# Antibody Fv design against a HigA antidote protein

The target is a bacterial addiction module antidote protein of the HigA family.

Target sequence (residues unprefixed): MKESQSITSGEILLEKFMKPHGLSQYALAKELAVSPMRISEIVRGKRAITADTALRLGIYFGTGPDYWLRIQSECDLRKARLQAGKKIAHKVKPRVVAA

Starting Fv (heavy chain H:, light chain L:, each numbered sequentially): VH: DVQLKQSGPGLVQPSQSLSITCTVSGFSLTSYIVHWVRQSPGKGLEWLGVIDVKGETKYNAAFISRLTISKDNSKSQVFFKMNSLQANDTGIYYCGRSRPGFVIDYWGQGTSVTVSS VL: DIQMTQTTSSLSASLGDRVTISCRASQDVYSLLNWYQQKPDGTVKLLIYYATNLQSGVPSRFSGSGSGTDYSLTISNLEQEDIATYFCQQGFGDPVTFGGGTKLEIK

Modelled complex:
């Protein structure tokens, strides 16, 4: 994966959970009992997978909610590192703790 | 009661084709995608290809020139055909259904294939 | 291709032991990581999916852990029926790839 690329939790949902199995965004929204707008925003990377959505996805796909929250965290951290990781590491120093 | 039952010849002559039929029960081919995987002494487990719920296929690049996967949803059958077999194609061939994330949750019993030299 | 490495190809243990089988991916697979058991007769079944989820019908002595590039399968309280080869498999990259397997023997 290229260093300049950032994968979102929504891309994982779309590309690994929906498309290979013929599951449309509208159909998923219906099964999750949420608006199609919520699913659209998640897959486009405009909305994070929050606890409510993670619970719904966890039931529907059998992943449990923890999978989605962990993936959201991992994707957010990777994105933050790509966008500002070097600048943050330059500006923020570890606290020195005397033994 | 999810089952995938495989049929097909176990001994194949060099340069001939291998055909395996995977007959599924307990689920619909319109709801689950099916993978083909083989195990060989030299390469271990290799993914060969997949057919999705719409009947569209994707193949491992190493096999794309000689591999055809198709299905008949009404008969609950997935068909695997590989041409031009050679000795290094000897192995066990499996079909398996997949849940999202490429989780192969049920496997066929395997078809042992020997390509005699 | 994403390479899946199981550095231990063979493992010998006693009944009742706890063993851990490691699997490393060449890049992050975002917990799209599954574990399979292949019995000596060639039958294969799913044990763990999405890194940590126990498949229905699999004994609770099996568990999975890990994230990122490093994953593990743990079998506690080994039983005779656990004689098998164990494979990890990633479902994130294209193509899908498998680890080389870890053969478990009971001494």
């Amino acid at each position: 994966m290229k260093e300049s690329q950032s994968i979102t939790s929504g891309e994982i949902l779309l590309e690994k959970f929906m498309k290979p199995h013929g599951l449309s965004q509208y159909a998923l929204a219906k099964e999750l009992a949420v608006s199609p707008m919520r699913i659209s925003e998640i897959v486009r990377g405009k909305r994070a997978i929050t606890a409510d959505t993670a619970l719904r996805l966890g039931i529907y796909f059998g992943t449990g909610p923890d999978y989605w929250l962990r993936i959201q965290s991992e994707c957010d951290l990777r994105k933050a590192r790509l966008q500002a990781g070097k600048k943050i590491a330059h500006k923020v120093k570890p606290r020195v703790v005397a033994a | 009661d999810v089952q995938l039952k495989q049929s097909g010849p176990g001994l194949v002559q060099p340069s001939q084709s291998l055909s395996i039929t995977c007959t599924v029960s307990g689920f619909s081919l319109t709801s689950y995608i099916v993978h083909w995987v083989r195990q060989s002494p030299g390469k271990g487990l290799e993914w060969l290809g997949v057919i999705d719920v719409k009947g569209e296929t994707k193949y491992n690049a190493a096999f794309i020139s000689r591999l055809t996967i198709s299905k008949d949803n009404s008969k609950s059958q997935v068909f695997f055909k590989m041409n031009s077999l050679q000795a290094n194609d000897t192995g066990i061939y499996y079909c398996g259904r997949s849940r999202p994330g490429f989780v192969i949750d049920y496997w066929g019993q395997g078809t042992s294939v020997t390509v005699s030299s | 291709d994403i390479q899946m490495t199981q550095t231990t190809s063979s493992l010998s243990a006693s009944l009742g032991d706890r063993v851990t089988i490691s699997c490393r991916a060449s890049q992050d697979v975002y917990s799209l990581l599954n574990w399979y058991q292949q019995k000596p007769d060639g039958t294969v079944k799913l044990l763990i999916y999405y890194a940590t989820n126990l498949q229905s019908g699999v004994p609770s002595r099996f568990s999975g852990s890990g994230s990122g590039t490093d994953y593990s399968l743990t079998i506690s309280n080994l039983e005779q029926e656990d004689i098998a080869t164990y494979f990890c498999q990633q479902g994130f990259g294209d193509p899908v790839t498998f680890g080389g397997g870890t053969k478990l023997e009971i001494k």

Every structure and binding outcome here is a computed prediction, with no affinity measurement behind it.

## Trial 1

L:Y50->T + L:G91->Q underperforms the starting design, our first incumbent, by a wide margin in silico. L:Y50, in CDR-L2, lies against target F17, T63 and Y67. The smaller threonine keeps Y67 and makes a backbone hydrogen bond to R70, but gives up F17 and T63. In CDR-L3, L:Q91 only grazes K16, as the glycine does. With both replacements made together, we cannot assign the loss to either.

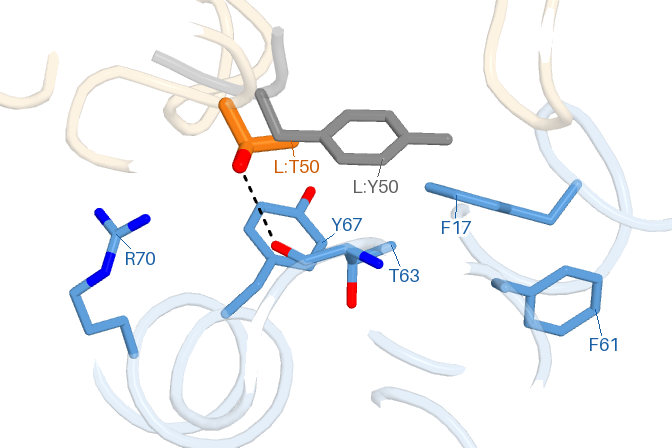
L:Y50->T near F17, T63, Y67 and R70, with the old side chain gray, the new one orange and target residues blue. Throughout, dashed lines are the polar contacts of just the one model drawn; the text counts only contacts that most of the models share.

## Trial 2

L:Y30->L is expected to hurt binding. The CDR-L1 tyrosine rests on I12 and C75 and makes a backbone hydrogen bond to Y67. Leucine preserves that bond and the I12 contact but no longer reaches C75, which suggests that this patch needs more surface than a leucine offers.

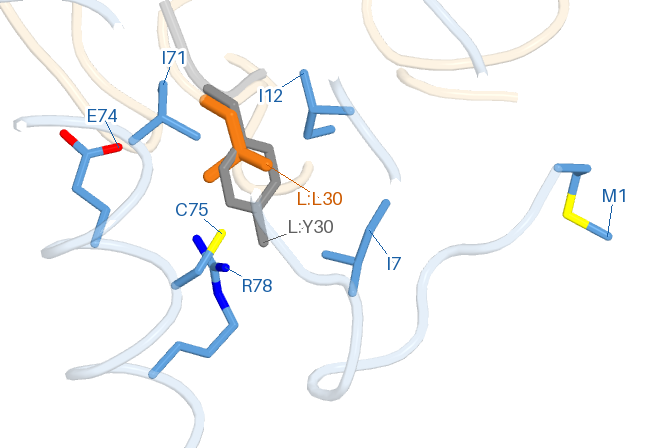
L:Y30->L with target I7, I12, E74 and C75.

## Trial 3

With H:S98->V, computed binding is essentially unchanged, and the incumbent stays. This CDR-H3 position only brushes target H21, whether it carries a hydroxyl or a hydrophobic branch. Across the interface, L:F92 trades packing on M1 for packing on K16.

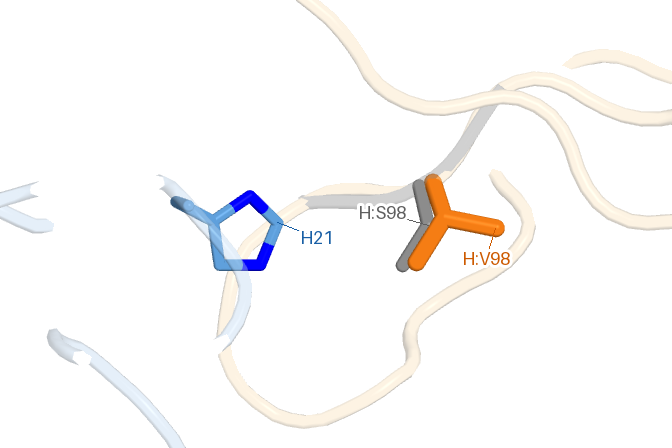
H:S98->V beside target H21.

## Trial 4

Computed binding falls sharply with H:G101->R. The CDR-H3 glycine makes a main-chain to main-chain hydrogen bond with K16, whereas arginine merely skims K16 and P20. The pose shifts, H:I33 comes off target H21 and H:P100 comes off F61. I infer that this close backbone approach leaves little room for a long side chain, and a positive charge is an unpromising neighbour for lysine.

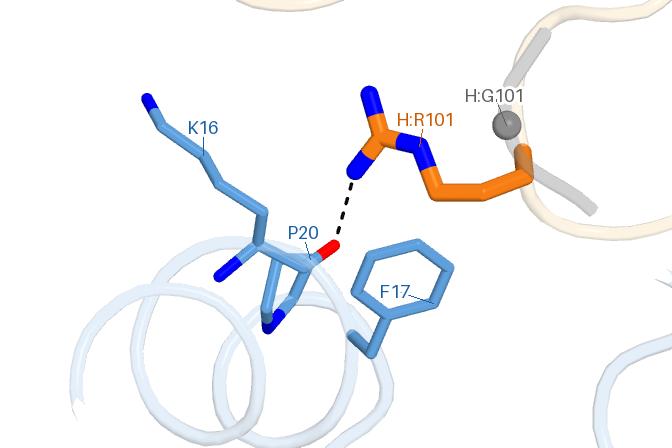
H:G101->R with target K16, F17 and P20, the old binder laid onto the new pose.

## Trial 5

L:T52->G performs about as well as the incumbent in silico and is not kept. The CDR-L2 threonine makes only glancing contact with R70, and glycine makes no steady contact at all. L:Y30 picks up I71 while L:Y50 loses Y67 and L:F92 loses M1, to little net effect.

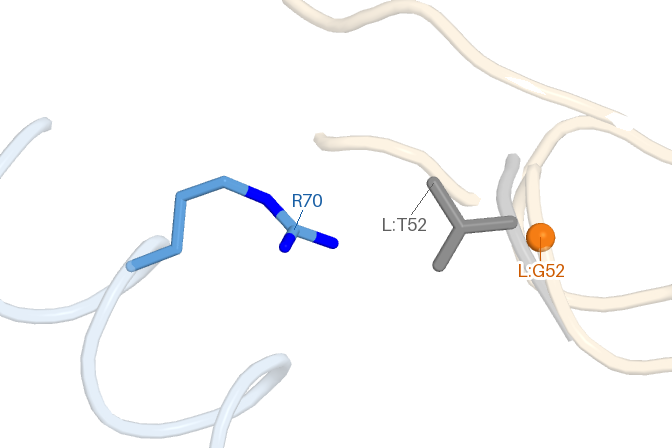
L:T52->G beside target R70.

## Trial 6

H:S98->G is expected neither to help nor to hurt, so serine remains. Glycine stays at the fringe of target H21, just as serine and valine do. If the side chain can be removed without consequence, it probably contributes little.

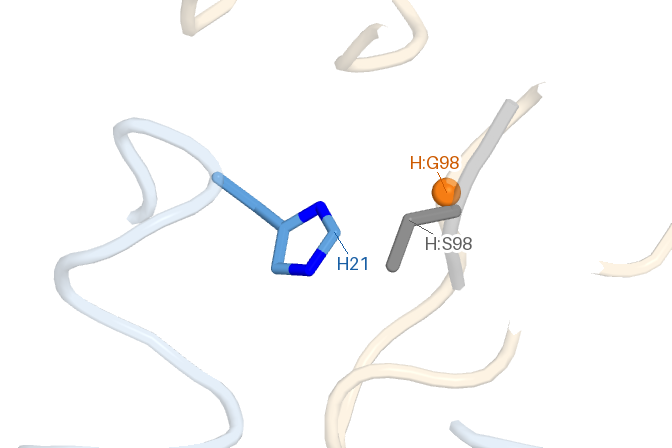
H:S98->G beside target H21.

## Trial 7

H:P100->L underperforms badly in silico. The CDR-H3 proline nestles among target F17, H21 and F61, and of these leucine retains only F61. The hydrogen bond from H:G101 to K16 also goes, as does the packing of H:I33 on target H21. Leucine is amply hydrophobic, so the likely loss is the compact ring, which both fits these aromatics and restrains the loop.

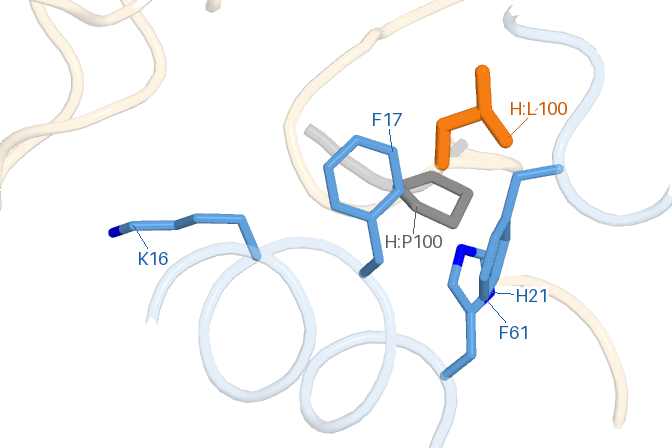
H:P100->L among target K16, F17, H21 and F61.

## Trial 8

H:I33->D + L:Y30->P is expected to hurt binding severely. In CDR-H1, isoleucine covers target P20 and H21, and aspartate exchanges that packing for a hydrogen bond to the histidine. L:P30 holds on to I12 but loses C75 and the backbone bond to Y67. A new hydrogen bond from L:T52 to R70 does not make up the difference. Both replacements shed nonpolar contact, and either could be responsible.

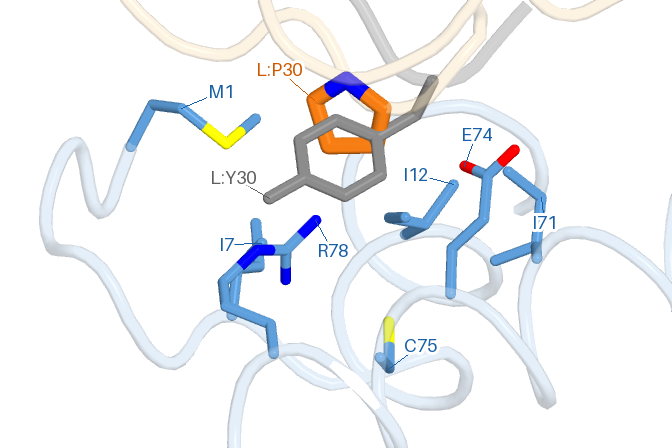
L:Y30->P with target I7, I12, E74 and C75.

## Trial 9

Computed binding holds roughly level with H:S98->T + L:Q27->Y, and neither replacement is carried forward. H:T98 sits as loosely against target H21 as the other residues tried there. In CDR-L1, L:Q27 has no persistent partner, while tyrosine reaches E3. That residue is near the target's N-terminus, where a possibly mobile chain may offer little reward for packing.

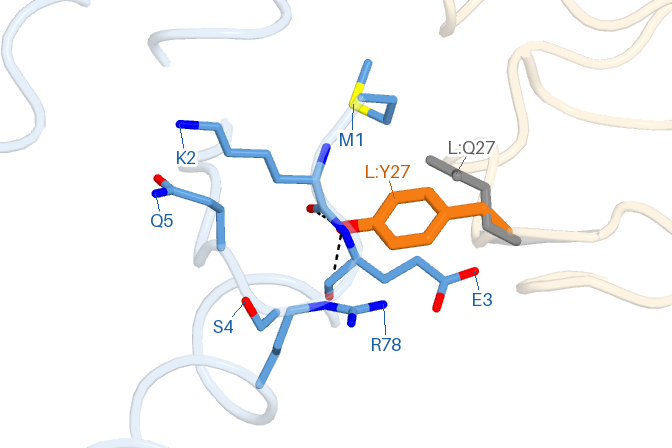
L:Q27->Y beside target residues M1 to Q5 and R78.

## Trial 10

L:T52->D + L:G91->S underperforms the incumbent in silico. Locally, both look attractive: aspartate turns a marginal contact with R70 into a salt bridge, and serine adds a backbone hydrogen bond to K16. However, L:L32 loses its packing on Y67, and L:N53 loses its hydrogen bond to the T63 backbone. The new polar contacts may come at the cost of established ones, though we cannot say which replacement is the cause.

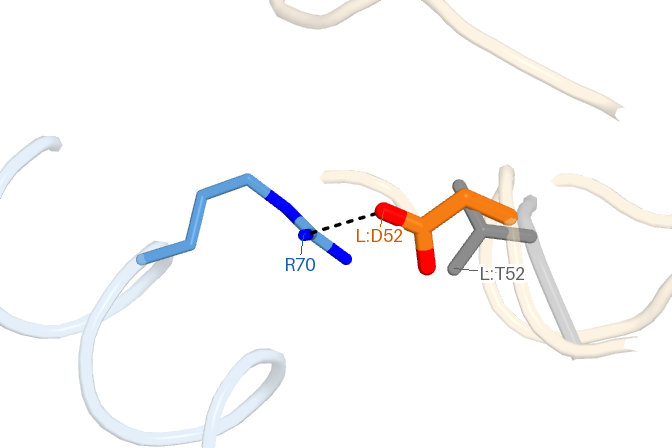
L:T52->D beside target R70.

## Trial 11

Computed binding goes down with H:I33->S + H:K54->G. Serine is too short to do more than graze target P20 and H21, where isoleucine packs against both. In CDR-H2, glycine removes the lysine's faint contact with G22. The lost isoleucine packing is the more plausible explanation, but the pair does not isolate it.

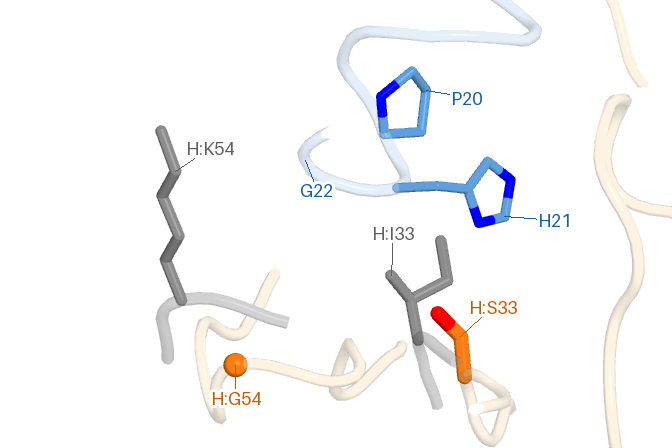
H:I33->S + H:K54->G with target P20, H21 and G22.

## Trial 12

On its own, H:I33->H is expected to hurt. Histidine still packs against target H21 but leaves P20. Elsewhere, H:G101 loses its bond to K16 and L:Y30 loses C75, although L:F92 gains packing on K16. Aspartate, serine and histidine all fail to pack on P20, which is consistent with a preference for a branched, nonpolar side chain here.

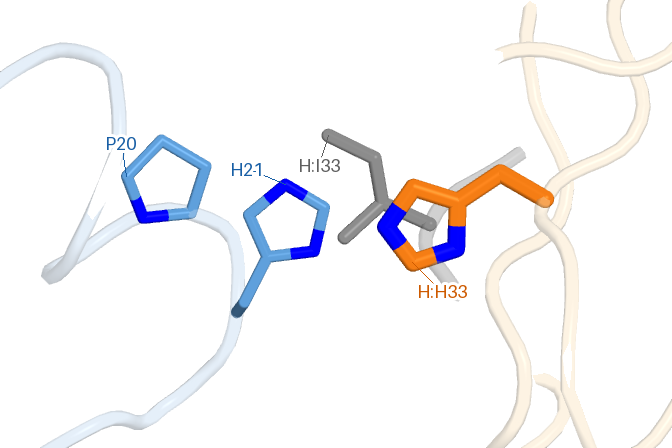
H:I33->H with target P20 and H21.

## Trial 13

H:D52->L + L:Y30->W outperforms the starting design in silico and becomes the incumbent. In CDR-H2, aspartate hardly meets P20, whereas leucine packs on it, a natural match for the nonpolar ring. Nearby, H:V53 gains a main-chain hydrogen bond with P20, and H:S31 a backbone bond to target H21.

L:W30 keeps the tyrosine's contacts with I12, C75 and Y67 and spreads onto S4, I7, E74 and R78. Its broad indole can cover both the hydrophobic residues and the aliphatic stems of the charged ones. Both sites gain packing, so the credit belongs to the pair.

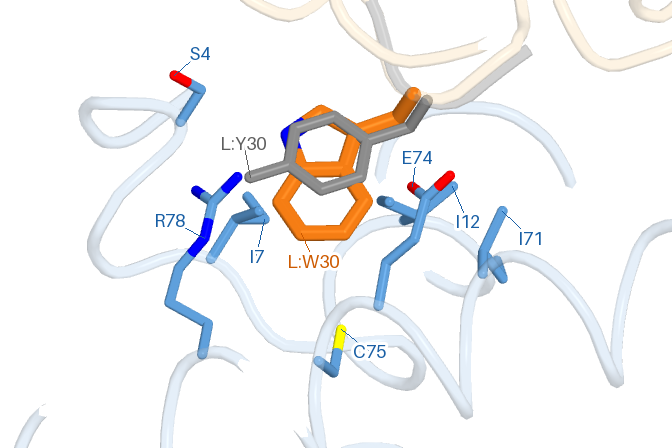
L:Y30->W against target S4, I7, I12, E74, C75 and R78.

## Trial 14

With L:Y50->T alone, computed binding goes up, and this design takes over as incumbent. Threonine keeps Y67 but relinquishes the tyrosine's packing on F17 and T63 and its backbone bond to R70. Meanwhile H:F102, in CDR-H3, gains packing on K16. Perhaps the smaller residue lets the loops settle, but the contacts do not really explain the gain.

The same replacement is part of the large predicted loss in trial 1. That casts suspicion on L:G91->Q, although the background has also changed since then.

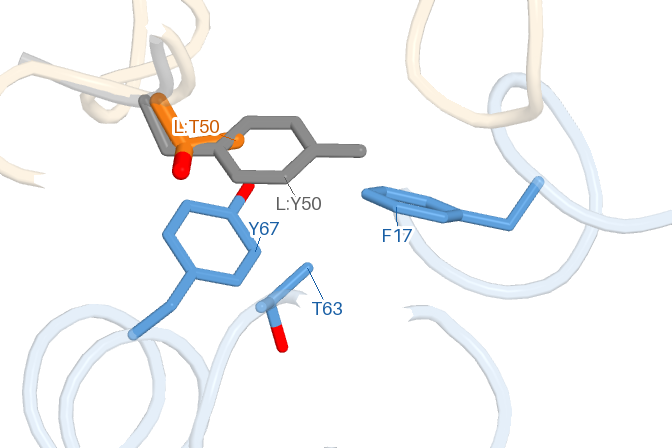
L:Y50->T with target F17, T63 and Y67.

## Trial 15

L:G93->L makes no appreciable difference in silico, so the incumbent stands. The CDR-L3 glycine lies at the margin of M1 and K16, and leucine packs on M1 and E3. As in trial 9, extra contact with the target's N-terminal tip brings no predicted benefit.

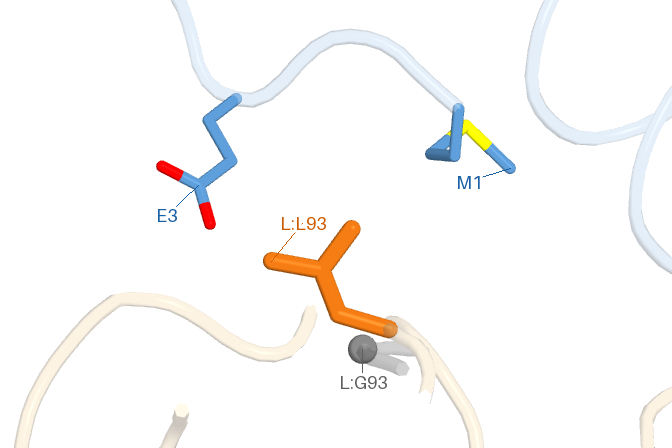
L:G93->L with target M1 and E3.

## Trial 16

H:P100->M causes a steep drop in computed binding. Methionine keeps F17 and makes a backbone hydrogen bond to target H21, but no longer packs on that histidine or on F61. H:R99, L:Y49 and L:G91 find new contacts, yet the bonds that H:S31 and H:V53 gained in trial 13 vanish, and H:F102 leaves P20. As with leucine, the wider disturbance suggests that proline organizes the heavy-chain side of the interface.

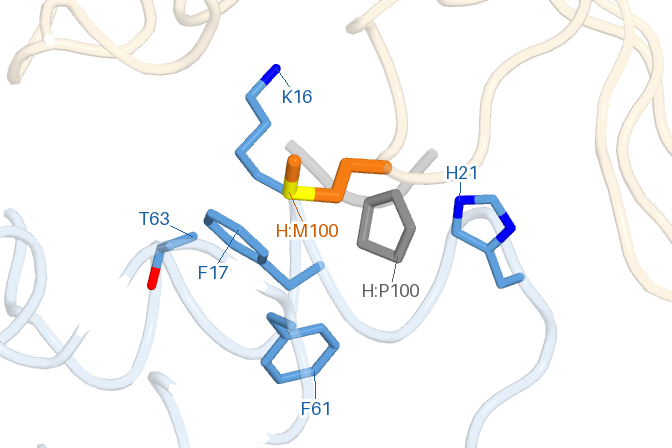
H:P100->M among target K16, F17, H21 and F61.

## Trial 17

H:K54->I + H:F102->R underperforms the incumbent in silico. H:I54 loses only the lysine's slight contact with G22. H:F102 lies across K16 and P20, and arginine abandons that packing while bringing a positive charge close to the lysine. This looks like the main cost, although the two replacements are not tested separately.

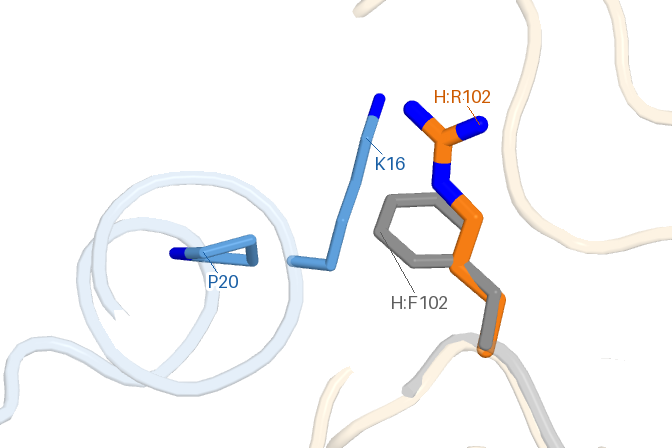
H:F102->R with target K16 and P20.

## Trial 18

L:D28->S + L:T52->Q leaves computed binding about where it is, and the pair is not adopted. In CDR-L1, the aspartate forms a salt bridge with R78 but also sits near the like-charged E74. Serine gives up both the attraction and the repulsion, plausibly an even trade, and hydrogen-bonds to E74. In the incumbent, L:T52 hydrogen-bonds to R70, and glutamine does the same while adding some packing.

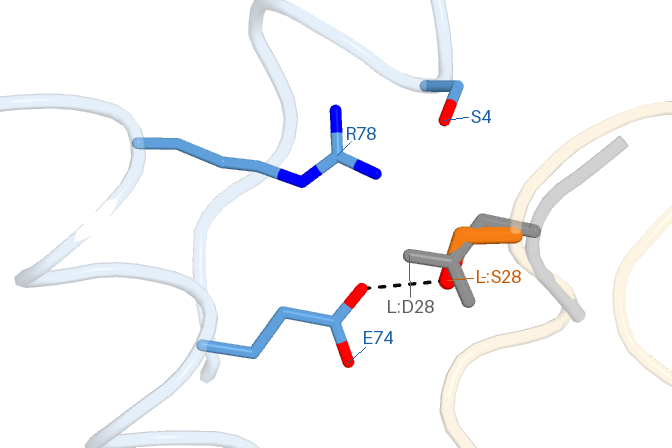
L:D28->S with target S4, E74 and R78.

## The final design

The best design is the incumbent from trial 14, carrying H:D52->L + L:Y30->W + L:Y50->T. It far outperforms the starting design in silico, and its interface is predicted with confidence.

Final Fv: VH: DVQLKQSGPGLVQPSQSLSITCTVSGFSLTSYIVHWVRQSPGKGLEWLGVILVKGETKYNAAFISRLTISKDNSKSQVFFKMNSLQANDTGIYYCGRSRPGFVIDYWGQGTSVTVSS VL: DIQMTQTTSSLSASLGDRVTISCRASQDVWSLLNWYQQKPDGTVKLLIYTATNLQSGVPSRFSGSGSGTDYSLTISNLEQEDIATYFCQQGFGDPVTFGGGTKLEIK

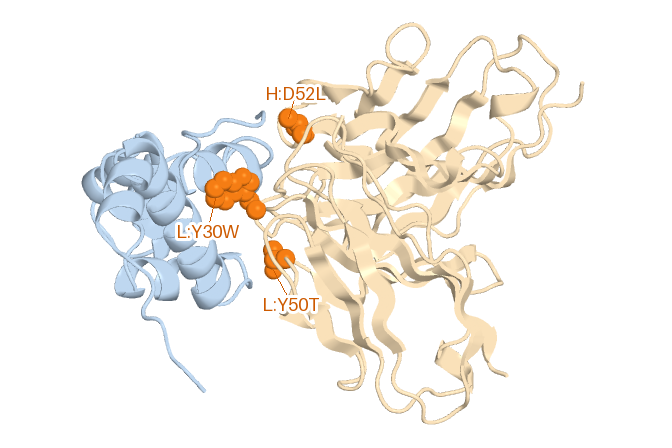
The whole final complex, with the target pale blue, the binder pale orange and side chains that differ from the start as orange spheres.

## What this target wants from a binder

Around target K16, F17, P20, H21 and F61, the predictions favor close nonpolar packing supported by backbone hydrogen bonds. That means proline at H:100, glycine at H:101, a branched hydrophobic residue at H:33, and probably leucine at H:52 and phenylalanine at H:102.

On the light-chain side, they favor a large aromatic at L:30, with tryptophan covering I7, I12, E74, C75 and R78 in the best design. L:L32 packs on K16, F17 and Y67, and L:F92 makes a backbone bond to K16, though neither is varied here. At L:50, the small threonine is preferred to tyrosine, at least alongside H:L52 and L:W30. Polar residues line the edge, with L:S31 and L:T52 bonding to R70, and L:Y49 and L:N53 to the backbone of G62 and T63.

The predictions argue against opening the proline ring at H:100, placing arginine near K16, shrinking L:30 or making H:33 polar. Glycine is the safer choice at L:91, since both paired trials that change it lose ground. H:98 is tolerant, and neither added contact with M1 and E3 nor a new salt bridge to R70 is enough to raise computed binding in these trials.